Biochemist: The target is a TrmB family transcriptional regulator from a Thermoplasmata archaeon: MKRKCCCFTMEEQKSTKTLNRIFLDIFESRVKAKIYLYLLRREHDTSENIITYTGFYPSTVRKALFEMFEQNIVYRKKVKKNSKGNNPYTYYPVSPIKILRKYTKNIESKFNSVINKDGRYIKIKIEMGKGDKA

The starting binder is a nanobody, numbered sequentially: QVQLVESGGGLVQAGGSLRLSCAASGSTFSDYFMGWYRQAPGKQRDFLAVIFTDGGTYYADSVKGRFTISRDNAKNTAYLQMNSLKVEDTAVYYCAAIDIDGTEPAYWGQGTQVTVSS

Co-folded model of the target and the binder:
């Protein structure tokens, strides 16, 4: 059993594995899922740090970040006090609830475009549950 | 430095096709992602397509299936094949060289007008 250096407990590792599966299904990309989860934990980071701490090749990360930005999975801001030349972006995760709403809206729309001939349709609604016993 | 020159724009009837070219000069073309964008009057410049350094592509939903981006590194040229054109595709089309380290367009062409008539 491989141990991660002090970054996660066993419970956090189980949670992270579950979240990775969820976002893998949503994004259909292991790279995008891992980058997104990294940004959720770090709150924001530069592409260089994302490369360093995810361990993916630089080109893989930069392609994924470009696509994730165009897909509204992340947003970005320029670093204010950068040196001459390029002003790198810092990337922020779009909130998980917005990601989930977009994903289900796409499924709803696609499903309704196939089955809704007679004005009937499905509607998917995502609500925050209250803290009940599970 | 990279200089980009678009060509191939013009007037075309709806349902028609156009092929845009973007000739690059200066720095090493193969080190850039190449992208196409468009801007209709009074609107923001919209992303359309990108071709990555390894030949992979990514498209905006609005053009997926109708537009095809390609590149020829030997000719330092990127292309946008536009099929099944609609009146809504009328815009100025821009190519961009995207610095892979910065993940943003570093150089832009002058733009070429595409007008789709019904």

Where does it sit?

Structural biologist: Against a helical surface bearing target R62, K63, F66, E67, E70 and Q71, with the binder's CDR3 reaching toward target Y89 in a loop. All structures and binding outcomes here come from prediction, not measurement.

Biochemist: Binder Y58 in CDR2 lies against target E67 and Q71, and D101 in CDR3 forms a salt bridge with target R62. True or false: Y58→N/D101→G strengthens binding.

Structural biologist: False; predicted binding is far weaker, with no reliable placement. Losing the ring, the charge or both could be responsible.

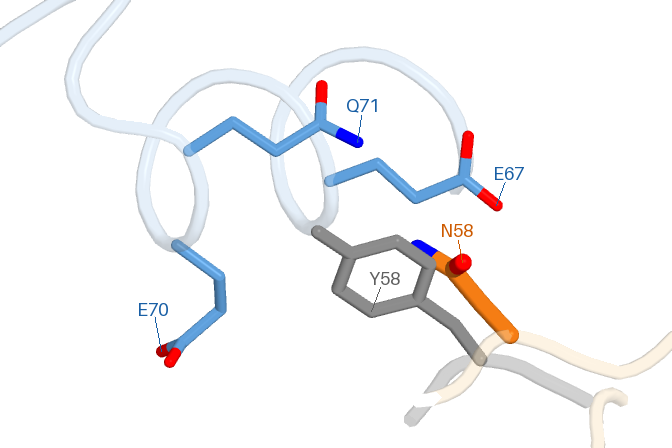
Y58→N near target E67, E70 and Q71, with the old side chain gray, the new one orange and target residues blue. Each close-up shows one of several predicted models, with close polar atoms joined by dashes; only those that persist from model to model count as bonds in the text.

Biochemist: Binder A106 in CDR3 has no consistent target contact. Verdict on A106→D?

Structural biologist: Strongly detrimental in this sequence, by prediction. The binder finds no definite position, which the contacts don't explain.

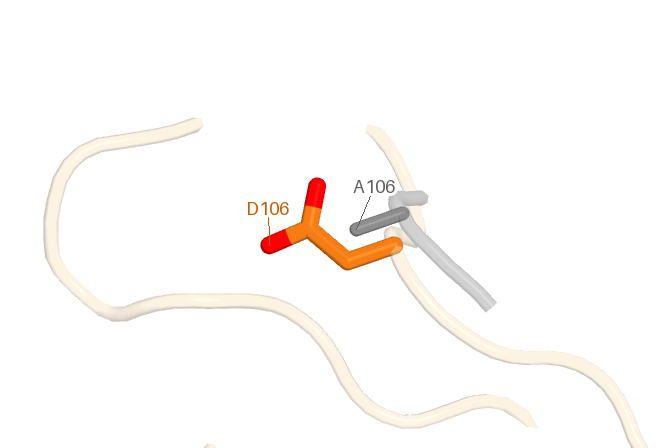
A106→D, with no target residue close enough to draw.

Biochemist: Binder V50 in CDR2 rests against target F66. Would V50→F strengthen the grip?

Structural biologist: No, the modelled grip is much weaker and the docking uncertain. A second ring probably crowds the space beside F66.

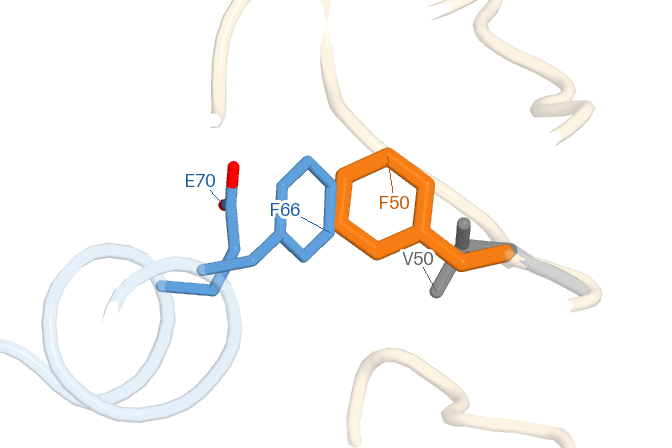
V50→F, laid onto the parent's pose, near target F66 and E70.

Biochemist: Binder F52, also in CDR2, touches target K63 and F66. Is V50→I/F52→H worth synthesizing for tighter binding?

Structural biologist: No, it is expected to bind far worse, and no convincing complex emerges. Extra bulk at 50 or a more polar ring at 52 could disturb the fit around F66.

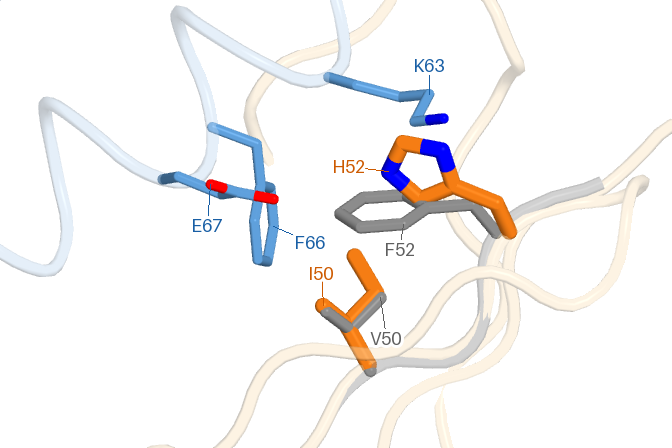
V50→I/F52→H, laid onto the parent's pose, near target K63, F66 and E67.

Biochemist: Binder D31 in CDR1 has no lasting contact, while I100 in CDR3 makes a backbone hydrogen bond to target R62. Should I worry that D31→N/I100→P might wreck binding?

Structural biologist: No, predicted binding improves, and this becomes the parent sequence. N31 stays clear of the target, P100 only grazes R62, and binder D54 now nestles against target K63. Proline may stiffen the loop, but neither mutation can be credited alone.

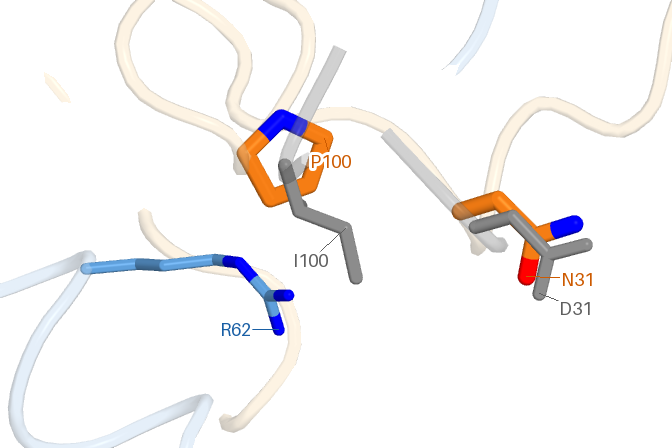
D31→N/I100→P, with target R62.

Biochemist: Binder F52 now touches target K63, F66 and E67, and D101 still pairs with target R62. True or false: F52→E/D101→Y strengthens binding.

Structural biologist: False; computed binding falls sharply, leaving no trustworthy pose. Glutamate puts charge beside a hydrophobic ring and tyrosine forfeits the salt bridge; either might be enough.

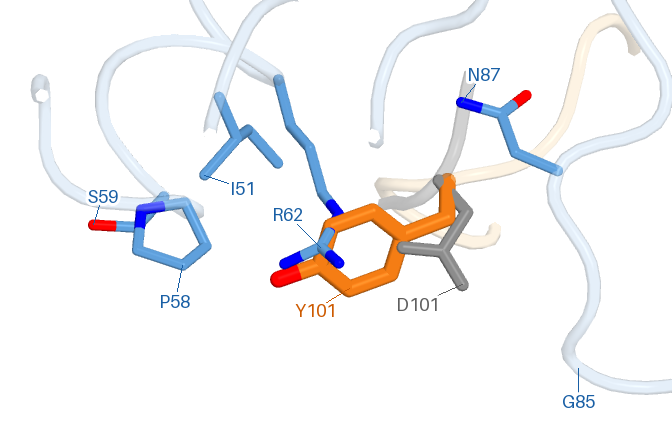
D101→Y, laid onto the parent's pose, near target residues including S59, R62 and N87.

Biochemist: Binder I98 in CDR3 also leans on target F66. Verdict on I98→L?

Structural biologist: Detrimental, the prediction says. Leucine still touches F66, so the contacts don't explain it. Perhaps isoleucine's branching near the backbone fits better.

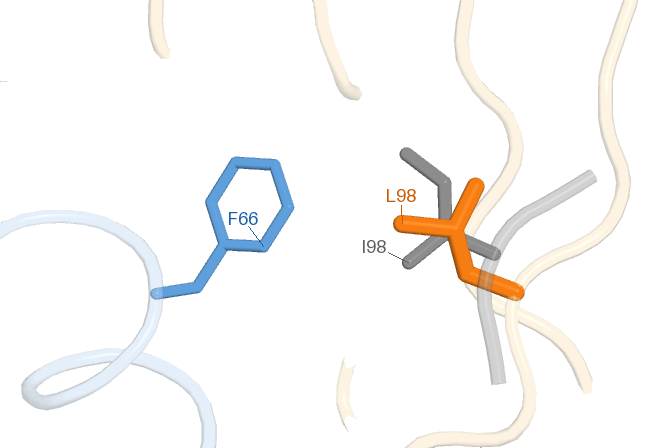
I98→L beside target F66.

Biochemist: Would F52→D/I98→F, changing both of those neighbours of target F66, strengthen the grip?

Structural biologist: No, the predicted grip is far weaker, without a settled orientation. Aspartate removes hydrophobic surface and phenylalanine may be too bulky, though their effects can't be separated.

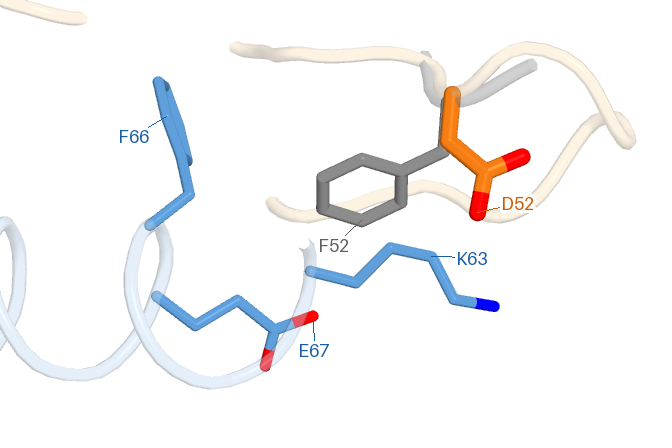
F52→D, laid onto the parent's pose, near target K63, F66 and E67.

Biochemist: Binder D54 in CDR2 lies against target K63 and forms a salt bridge with it. Is D54→N worth making?

Structural biologist: No, it is expected to bind much worse, and its placement is unresolved. Asparagine is similar in size but neutral, so the charge probably matters.

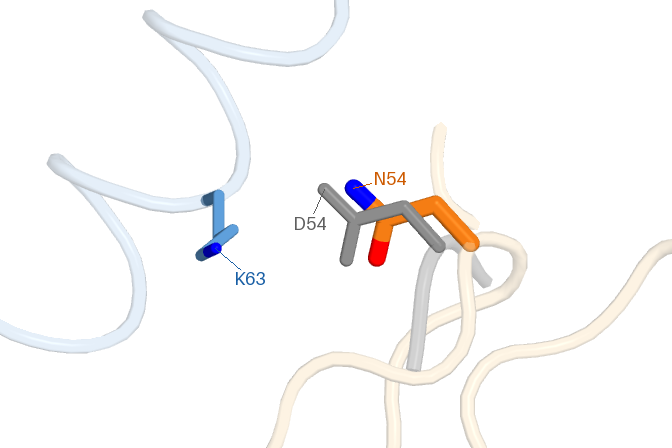
D54→N beside target K63.

Biochemist: D54→V/Y58→D replaces that same partner of target K63, plus the tyrosine that touches target E67 and now hydrogen-bonds to Q71. Should I be worried?

Structural biologist: Yes, binding is predicted to worsen greatly, with no dependable complex. Valine cannot make the salt bridge, and aspartate may repel target E67 and E70. Either could contribute.

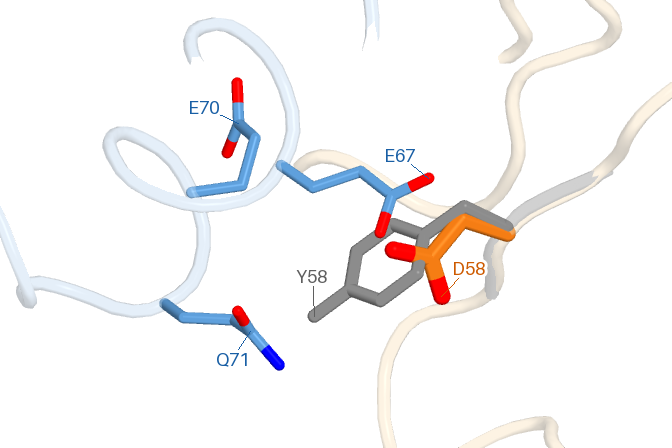
Y58→D, laid onto the parent's pose, near target E67, E70 and Q71.

Biochemist: True or false: F52→L alone, at the binder's contact with target K63, F66 and E67, strengthens binding.

Structural biologist: False; modelled binding is far weaker and the docking ambiguous. Hydrophobicity alone seems insufficient, and the broad, flat ring probably matters.

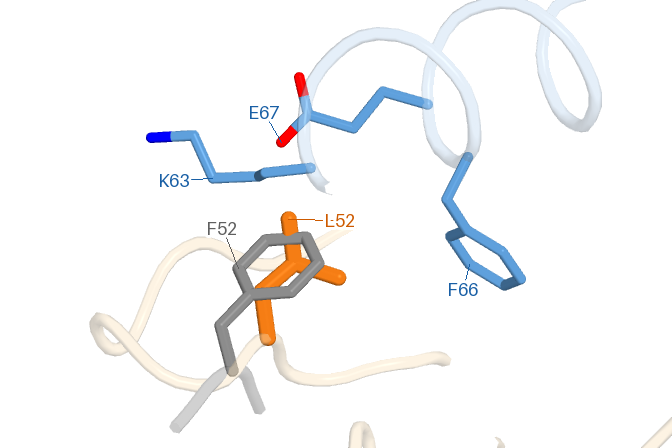
F52→L near target K63, F66 and E67.

Biochemist: Binder F33 in CDR1 just brushes target R62 and K63. Verdict on F33→R?

Structural biologist: Heavily detrimental in the prediction, with no credible arrangement. Arginine brings positive charge toward two positive residues, so repulsion is plausible.

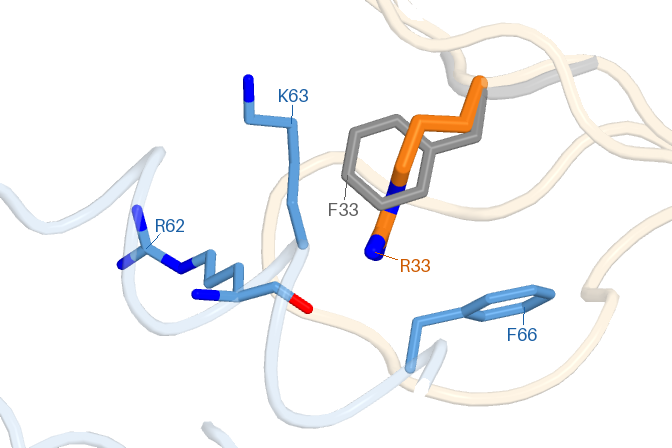
F33→R, laid onto the parent's pose, near target R62, K63 and F66.

Biochemist: Binder E104 in CDR3 lies against target Y89 and hydrogen-bonds to it. Would D54→Y/E104→D, which also replaces the partner of target K63, strengthen the grip?

Structural biologist: No, the computed grip weakens greatly, and the binder has no clear position. Losing the charge at 54 could suffice, so this says little about the shorter acid at 104.

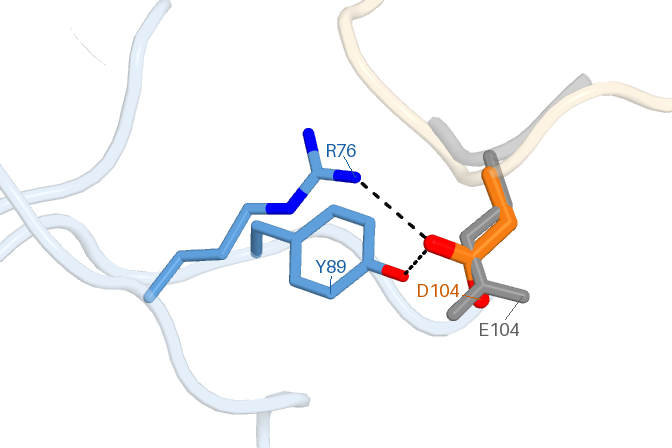
E104→D near target R76 and Y89.

Biochemist: Back at the binder valine touching target F66, is V50→Q worth synthesizing?

Structural biologist: No, predicted binding is far worse, with no reliable pose. Glutamine is longer and polar. Every replacement here is larger than valine and appears in a much poorer variant, suggesting limited room.

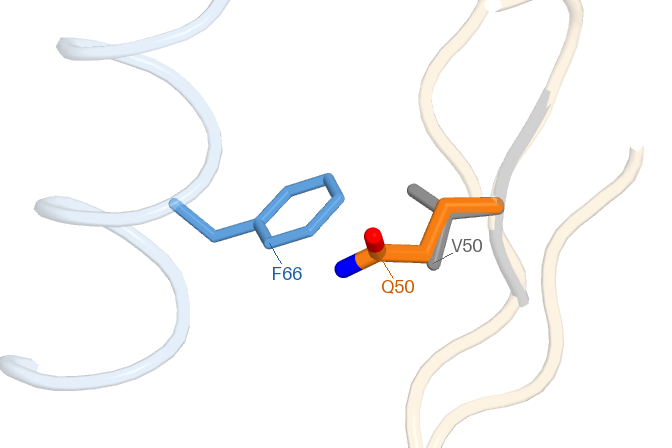
V50→Q, laid onto the parent's pose, beside target F66.

Biochemist: Binder A106 still has no consistent contact. Should I worry about A106→D now that the parent sequence carries N31 and P100?

Structural biologist: No, here it is predicted to enhance binding, and it joins the parent sequence. D106 only skims target Y89, but the pose shifts. Binder F33 settles against target R62 and F66, binder D101 gains a hydrogen bond to target S47, and binder E104 loses its bond to Y89. The benefit seems indirect and, given this mutation's earlier result, dependent on N31, P100 or both.

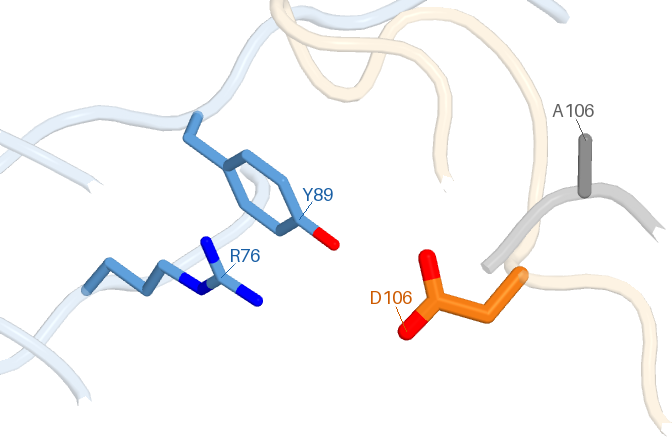
A106→D near target R76 and Y89.

Biochemist: Binder D101 now contacts target R62 with a salt bridge, hydrogen-bonds to S47, and pairs backbone to backbone with Y89. True or false: D101→S strengthens binding.

Structural biologist: False; predicted binding drops steeply. Serine makes only glancing contact with S47 and R62. Binder F33 loses its close contact with target R62 and F66, and binder G102 its backbone hydrogen bond to target K78, although binder E104 returns to Y89. The carboxylate probably anchors the loop, consistent with the glycine and tyrosine variants.

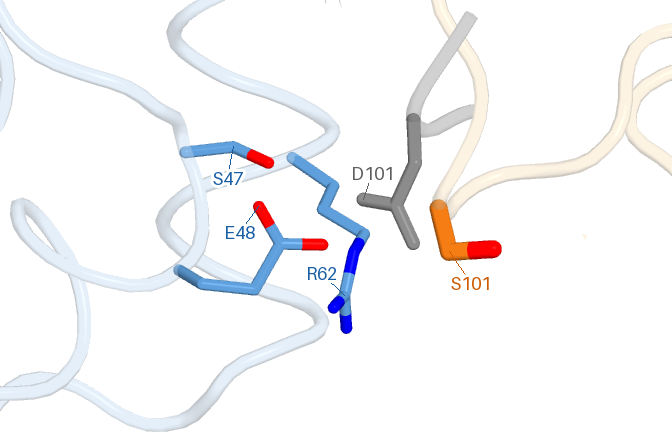
D101→S near target S47, E48 and R62.

Biochemist: Which design comes out best?

Structural biologist: D31→N/I100→P/A106→D, predicted to be far better than the start, with a moderately confident interface: QVQLVESGGGLVQAGGSLRLSCAASGSTFSNYFMGWYRQAPGKQRDFLAVIFTDGGTYYADSVKGRFTISRDNAKNTAYLQMNSLKVEDTAVYYCAAIDPDGTEPDYWGQGTQVTVSS

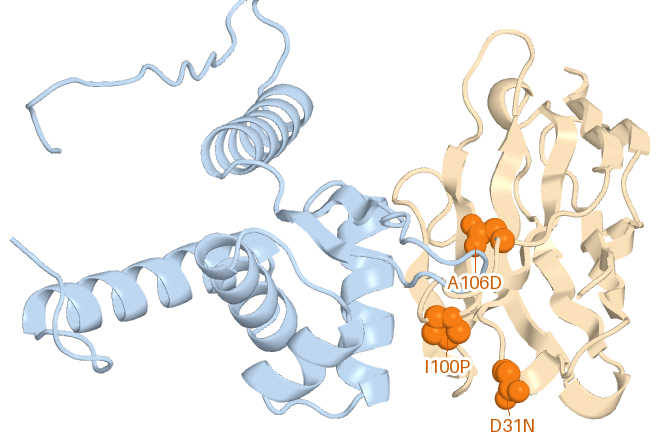
The final complex, with the target pale blue, the binder pale orange and side chains differing from the start as orange spheres.

Biochemist: So what does this target want?

Structural biologist: The predictions favor a close hydrophobic fit around target F66, from binder F33, framework F47, V50, F52 and I98, with a small side chain at 50, phenylalanine at 52 and isoleucine at 98. They also favor aspartates at binder 54 and 101, facing target K63 and R62. Binder Y58 covers target E67 and Q71, though it is never changed alone. CDR3 extends the interface to target K78, N86, P88 and Y89, and D106 is favored only alongside N31 and P100.

They disfavor neutralizing the aspartates at 54 or 101, enlarging 50, or putting positive charge at 33. Even conservative swaps beside target F66 are predicted to cost binding.